# Designing a minibinder against a bacterial phosphatidylethanolamine-binding protein

Target sequence: MTFTLTSPAFKNDERIPKQYTGEGTDASPPLEWTDPPQGTQSLALICDDPDAPVGTWDHWLIWNIPADRRSLPEGVPATETAADLGGARQGNNSWPTIGYRGPMPPRGHGVHHYHFRLYALDRMLELAPGAKKDDLLAAMKGHILAEARLTGLYSR

Starting binder: QLSKEEIKEILLDEIEIYGSYYKHLERKLKESKDPKEREKIKRRMKAVKKSYKEYKKLYEPLQ

A model of the two together, with the target as the first chain:
């Protein structure tokens, strides 16, 4: 069984529904995944947009998701610690704010790709909440057992 | 035909987007040590600031 990431709200390479963007309520989309590899102790997720005119723009950092979970609900609260997700921790996106903030590409800049990457890790991370993407990537280095990707599209 | 209020909302959204972009690049410039990276950031900052100012100019007379 391949480690895969999906959403009930949009398919890979499909438009992200407005409610999960800055044009709507800016709620995080619901996500689901298949069994991670044996030995997985936690999961981490990064959402970013490489198409922003300023370079890659980070939209969501969350880690220490319990290894026995197979989904994230829509509308994960924008808190440093997600108590309902087993104490999962969230970092600072590029604005900066804690947690998820959705697509809001400049008008007329064409279609942007929003990559949701899920990492199966062989440990829980000691990284404090509020960390940035580079901090999370450094903490994960050498501990990634598998990676899955889901890409959503958005334009204005 | 867009109303005055709809035009103001569109302009405010773009002003906020480009403002956030400029601040992001400012932070990256402060952290960067590589001369080639720093020059790239400065060019992007100039372009972003130009867009920001253009939207501000369109917005101001609508106040």
């Amino acid at each position: 069984m391949t480690f895969t990431l999906t959403s009930p709200a949009f398919k890979n390479d499909e438009r992200i529904p407005k409610q999960y963007t800055g044009e709507g309520t800016d709620a995080s989309p619901p996500l689901e995944w298949t069994d991670p590899p044996q030995g997985t102790q936690s999961l981490a997720l990064i959402c970013d947009d490489p198409d922003a005119p300023v370079g890659t723009w980070d939209h969501w950092l969350i880690w220490n998701i319990p290894a026995d979970r197979r989904s994230l609900p829509e509308g994960v609260p924008a808190t440093e610690t997600a108590a309902d997700l087993g104490g999962a921790r969230q970092g600072n996106n590029s604005w900066p704010t804690i947690g998820y903030r959705g697509p809001m590409p400049p008008r007329g800049h064409g279609v942007h790709h929003y990559h949701f990457r899920l990492y199966a890790l062989d440990r829980m991370l000691e990284l404090a909440p509020g960390a940035k993407k580079d901090d999370l990537l450094a903490a994960m280095k050498g501990h990634i057992l598998a990676e899955a990707r889901l890409t959503g599209l958005y334009s204005r | 035909q867009l109303s005055k209020e709809e035009i103001k909302e569109i302009l405010l959204d773009e002003i906020e987007i480009y403002g956030s972009y400029y601040k992001h690049l400012e932070r990256k410039l402060k952290e960067s040590k590589d001369p080639k990276e720093r020059e790239k950031i400065k060019r992007r900052m100039k372009a972003v600031k130009k867009s920001y100012k253009e939207y501000k100019k369109l917005y101001e007379p609508l106040q």

Every structure and binding outcome described here was computed, and none was measured.

## Y18W

Where Y18W was made, the binder's predicted affinity fell steeply, so the starting design remained the baseline. Tyr18, on the first helix, had formed a hydrogen bond with the target's His109. Tryptophan is bulkier and lacks the hydroxyl, and either difference may have mattered, but the variant could not be placed reliably on the target.

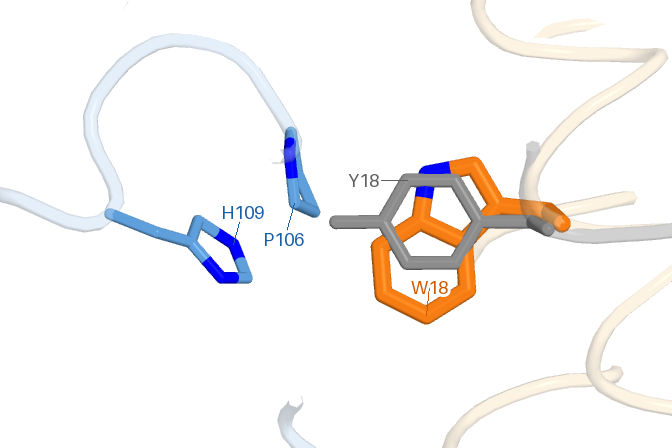
Y18W overlaid on the earlier pose near Pro106 and His109, with the old side chain gray, the new one orange and target residues blue. In every panel, a dashed line is a polar contact in that particular model; the text follows the consensus of the predictions, so the two can differ.

## H24Y

The H24Y variant was dropped, with far worse predicted binding. His24, on the first helix, had rested against the target's Trp57. Tyrosine kept that contact and reached Val54 and Ser94 too, while the binder's Ile17 lost touch with the target's Pro106. The larger ring may have shifted the helix in this design, though the contacts hardly explained so large a loss.

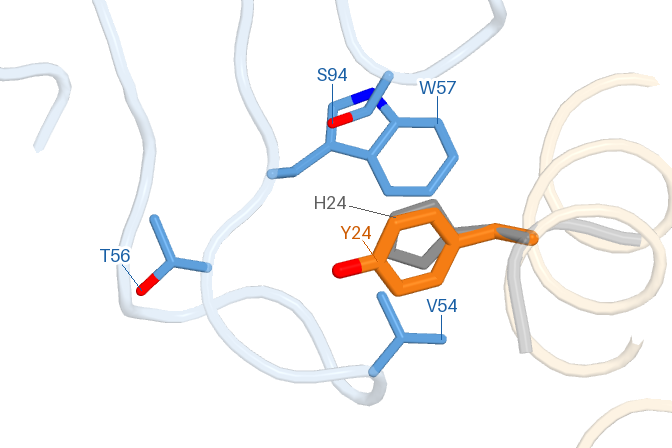
H24Y with the target's Val54, Thr56, Trp57 and Ser94.

## L2P

Here L2P was examined. Predicted binding was greatly diminished, and the change was discarded. Leu2, in the binder's N-terminal loop, had no lasting contact with the target, yet the proline variant had no dependable pose. Proline restricts the backbone and might have disturbed the start of the helix, but no contact accounted for the result.

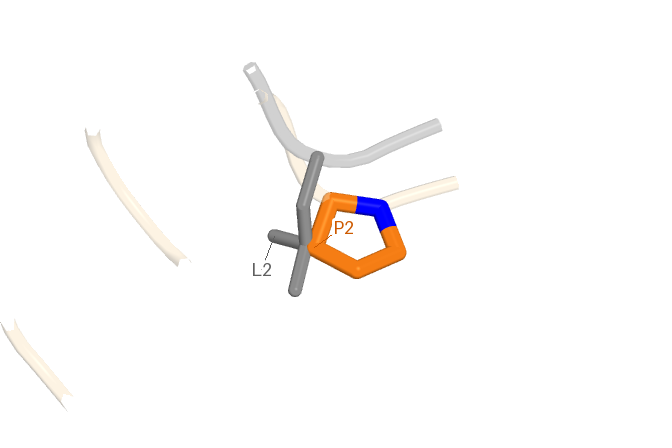
L2P overlaid on the earlier pose, with no target residue close enough to draw.

## K23A and P61A

With K23A and P61A made together, predicted affinity climbed, and this candidate became the baseline. Neither position, on the first and second helices respectively, touched the target consistently before or after. Elsewhere, the binder's Glu14 gained a hydrogen bond to the backbone of the target's Arg107, and the binder's Ser20 eased away from the target's Trp57. Alanine favors helices, so the pair may have steadied the fold, but neither change could be credited alone.

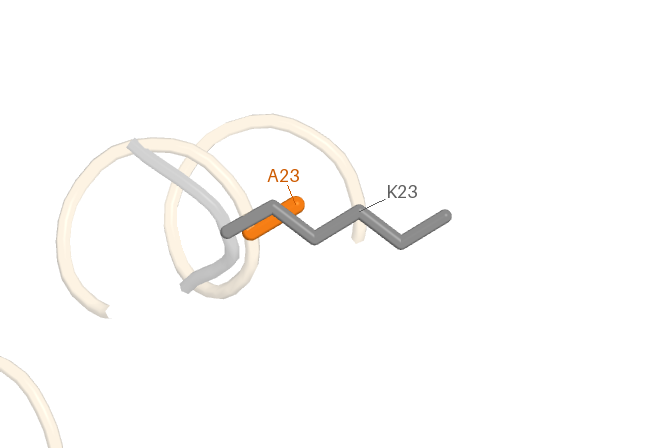
K23A, with no target residue close enough to draw.

## L25D

The L25D variant brought no real gain or loss in predicted binding, and Leu25 stayed. Both side chains lay against the target's Val54 from the first helix. With aspartate, the binder's Ser20 also settled against the target's Trp57, and its Tyr21 reached the target's Ala52. Tolerance of a charge suggested that position 25 sat at the exposed rim of the interface.

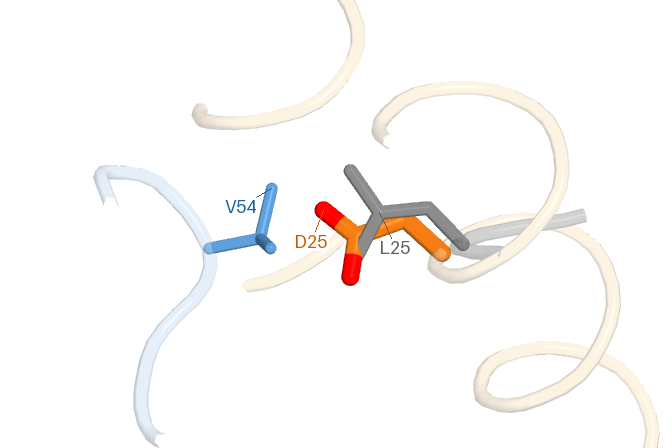
L25D beside the target's Val54.

## Y21L

The next candidate carried Y21L. It sharply weakened predicted binding and was set aside. From the first helix, Tyr21 had nestled among the target's Pro53, Val54, Trp57 and Pro106, whereas the leucine variant found no convincing position on the target. Proline and tryptophan rings pair well with a flat aromatic face, which leucine, although hydrophobic, could not supply.

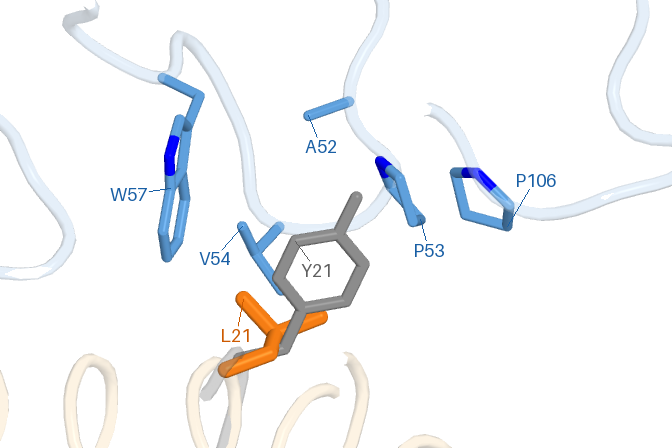
Y21L overlaid on the earlier pose among the target's Ala52, Pro53, Val54, Trp57 and Pro106.

## S20N

Where S20N was made, predicted affinity rose, and the change joined K23A and P61A in the baseline. Serine and asparagine alike only grazed the target's Trp57 and Trp95 from the first helix. The larger amide may have suited this polar spot beside the tryptophans, but the contacts left the gain unexplained.

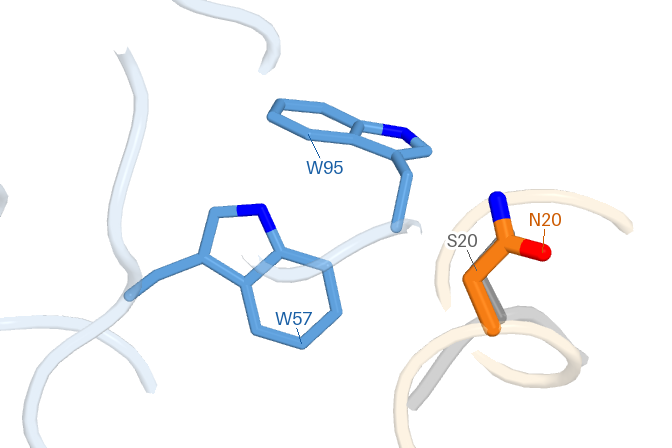
S20N near the target's Trp57 and Trp95.

## D13E

The D13E variant was rejected, as it was predicted to bind far more weakly. Asp13, on the first helix, had sat against the target's Met104. Glutamate kept the charge and added just one methylene, yet the arrangement of the complex became uncertain. Charge alone was evidently insufficient, and the size or shape of aspartate probably mattered.

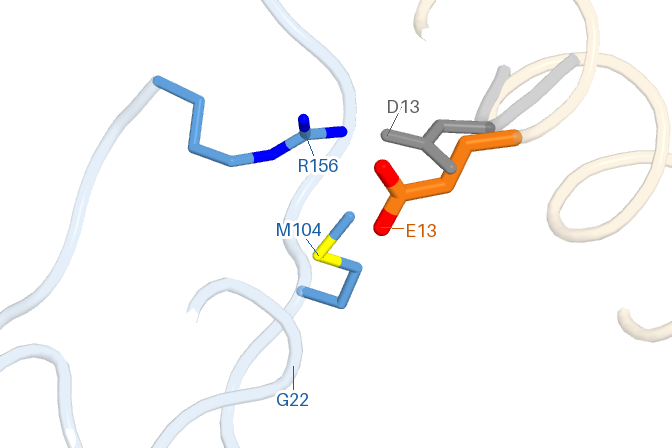
D13E overlaid on the earlier pose near the target's Gly22, Met104 and Arg156.

## H24Y on the current baseline

Here H24Y was examined again, now alongside S20N, K23A and P61A. Predicted binding was enhanced, and Tyr24 was carried forward. In this baseline His24 had touched the target's Val54 and Trp57, and tyrosine extended that coverage to Ser94, plausibly through its larger ring.

The same change had been very costly in the starting design, despite reaching the same target residues. Positions 20 and 23 lie about a helical turn or less away and may have helped accommodate the ring, although the decisive background change was not isolated.

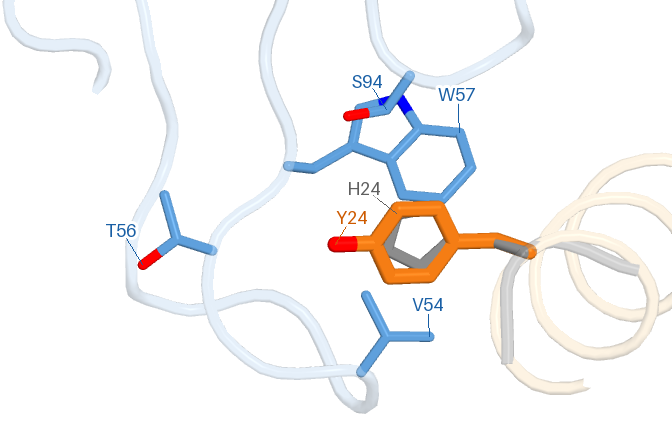
H24Y in the updated binder, with the target's Val54, Thr56, Trp57 and Ser94.

## E16Y

With E16Y, modelled affinity dropped a long way, and the baseline kept Glu16. This first-helix residue had formed a salt bridge with the target's Arg101. A neutral tyrosine could not replace that charge pairing, which may be why no well-defined complex emerged.

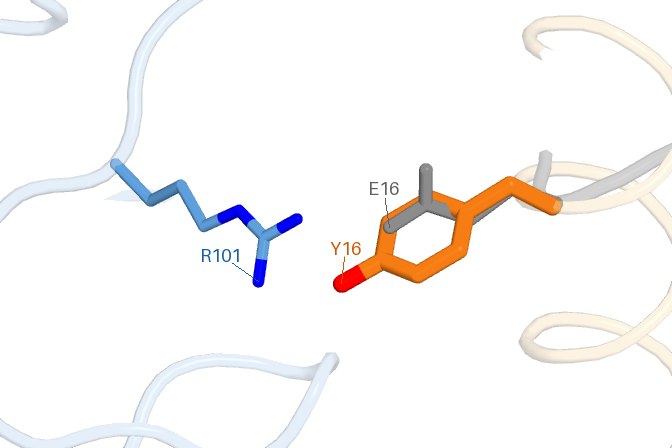
E16Y overlaid on the earlier pose beside the target's Arg101.

## E14R

The E14R variant was discarded for much poorer predicted binding. Glu14, on the first helix, had leaned on the target's Arg107, hydrogen-bonded to its backbone and formed a salt bridge with Arg156. Arginine retained only the backbone bond.

The effects spread along the helix. The binder's Asp13 took over the bridge to Arg156, and Tyr18 bonded to the target's His109. However, Asp13 and Ile17 both left the target's Met104, and Glu16 lost its bridge to Arg101. A positive charge among target arginines had probably pushed the helix out of its favored position.

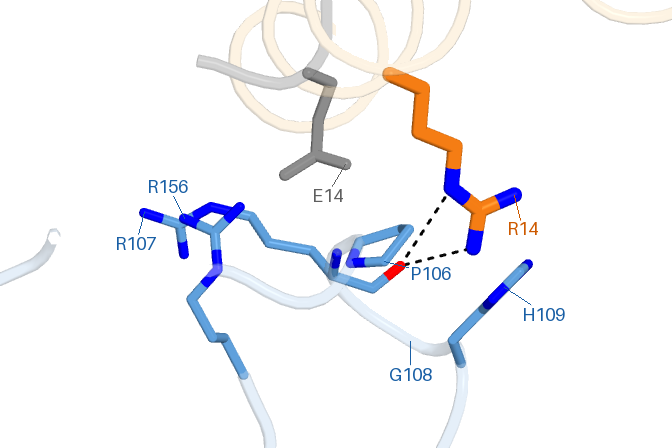
E14R with the target's Pro106, Arg107, Gly108, His109 and Arg156.

## Y21V

This candidate carried Y21V. Predicted binding suffered badly, so Tyr21 was retained. Valine was too short to be expected to span the target's Pro53, Val54, Trp57 and Pro106 as tyrosine had, and its placement was unreliable. Together with the leucine result, this suggested that a smaller aliphatic side chain could not substitute for the ring.

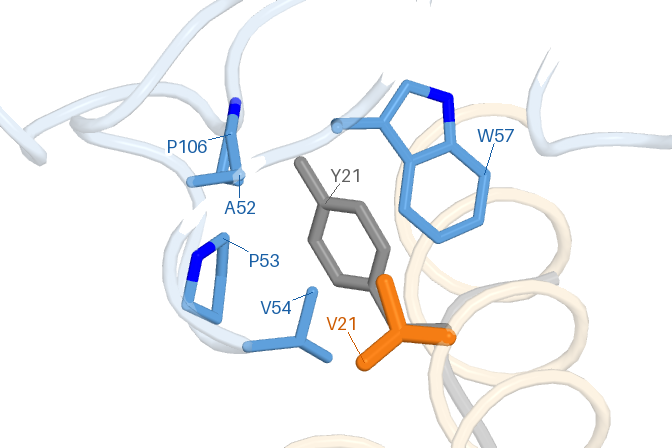
Y21V among the target's Ala52, Pro53, Val54, Trp57 and Pro106.

## Y24F

Where Y24F was made, predicted affinity was essentially preserved, and the baseline kept tyrosine. Phenylalanine covered the same target residues, Val54, Trp57 and Ser94, while the binder's Arg44 gained a hydrogen bond to the backbone of the target's Pro53. The ring therefore seemed to do the work at position 24, with little help from the hydroxyl.

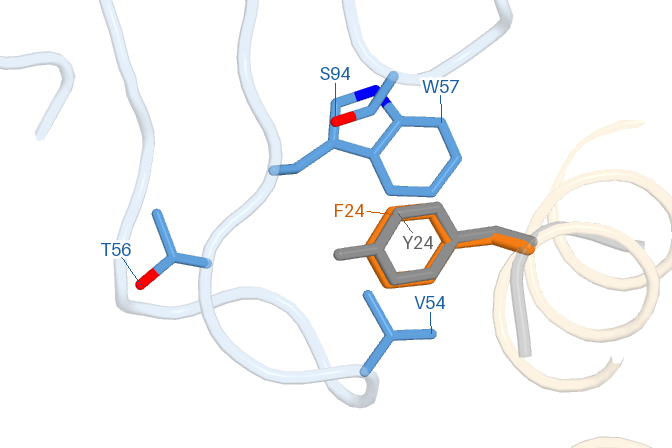
Y24F with the target's Val54, Thr56, Trp57 and Ser94.

## R44D

The R44D variant was predicted to bind about as well as the baseline and was not adopted. Arg44 had reached from the second helix to lie against the target's Val54 and hydrogen-bond to its backbone. Aspartate gave up both interactions and merely brushed Pro53. These contacts apparently contributed little overall, perhaps because water competes well for an exposed hydrogen bond.

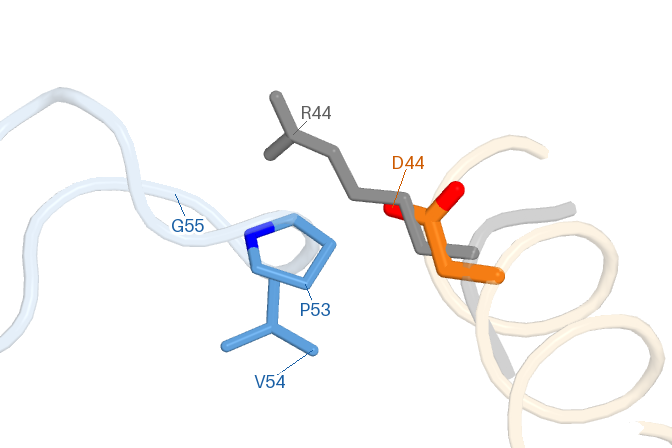
R44D near the target's Pro53, Val54 and Gly55.

## E14Q and Y18W

Here E14Q and Y18W were examined together. Predicted binding was severely reduced, and neither was kept. In the baseline, Glu14 engaged the target's Arg107 and Arg156, and Tyr18 now rested on the target's Pro106. Glutamine removed the charge needed for a salt bridge, tryptophan added bulk, and no trustworthy pose resulted. Since Y18W alone had been damaging in the starting design, the cost of E14Q could not be separated out.

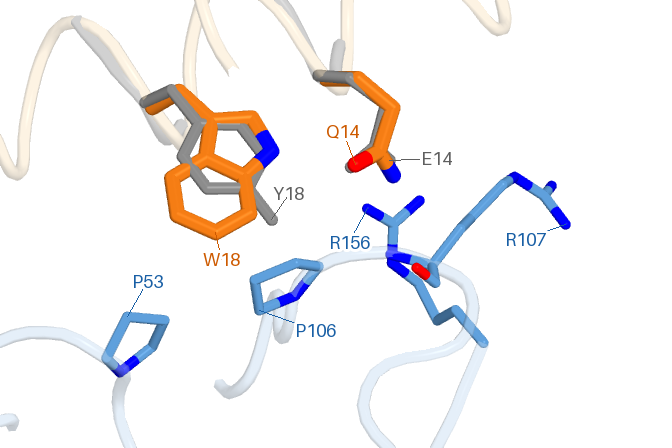
E14Q and Y18W overlaid on the earlier pose near the target's Pro53, Pro106, Arg107 and Arg156.

## D13V

With D13V, predicted affinity plunged, and Asp13 stayed. A hydrophobic side chain might seem a natural partner for the target's Met104, which aspartate had touched, but the valine variant had no settled binding mode. With glutamate also disfavored, the position appeared to need something both short and acidic, perhaps because the target's Arg156 was nearby.

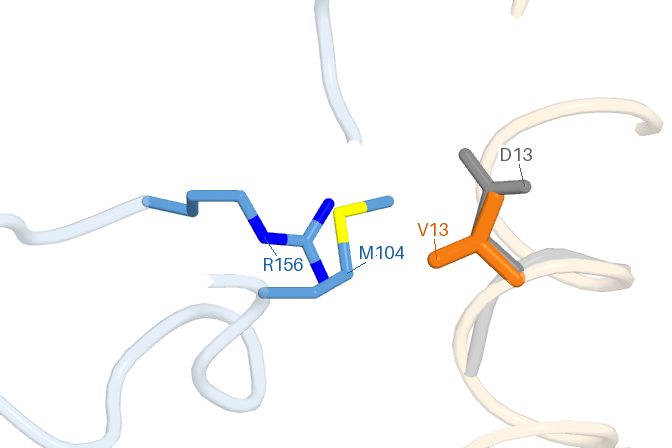
D13V overlaid on the earlier pose near the target's Met104 and Arg156.

## The final design

The best design combined S20N, K23A, H24Y and P61A. It was predicted to bind far better than the starting binder, with a confidently modelled interface.

Final sequence: QLSKEEIKEILLDEIEIYGNYYAYLERKLKESKDPKEREKIKRRMKAVKKSYKEYKKLYEALQ

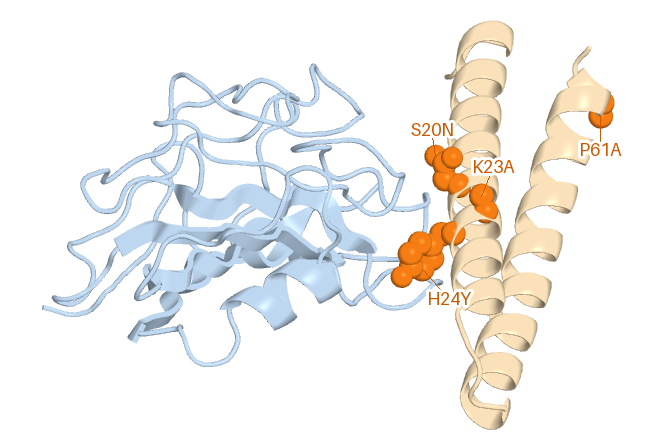
The whole final complex, with the target pale blue, the binder pale orange and the side chains that differ from the start as orange spheres.

## What this target wants from a binder

The predictions favored a binder whose first helix laid aromatic rings on the target's largely loop-built surface. The binder's Tyr21 fitted among Pro53, Val54, Trp57 and Pro106, and its Tyr18 met Pro106 or His109. At position 24, tyrosine or phenylalanine suited Val54, Trp57 and Ser94, though tyrosine helped only after Asn20, Ala23 and Ala61 were in place.

They also favored acidic binder residues near the target's arginines: Glu14 for Arg107 and Arg156, Glu16 for Arg101, and specifically aspartate at position 13, beside Met104. Other binder contacts persisted but were never varied: Ile10 with Arg107, Ile17 with Met104, Arg27 with the backbone of Ser94 and Trp95, and Glu31 with Lys132. Binder positions 25 and 44 each tolerated aspartate.

The predictions argued against leucine or valine at binder position 21, tryptophan at 18, arginine at 14, tyrosine at 16, glutamate or valine at 13, and proline at 2.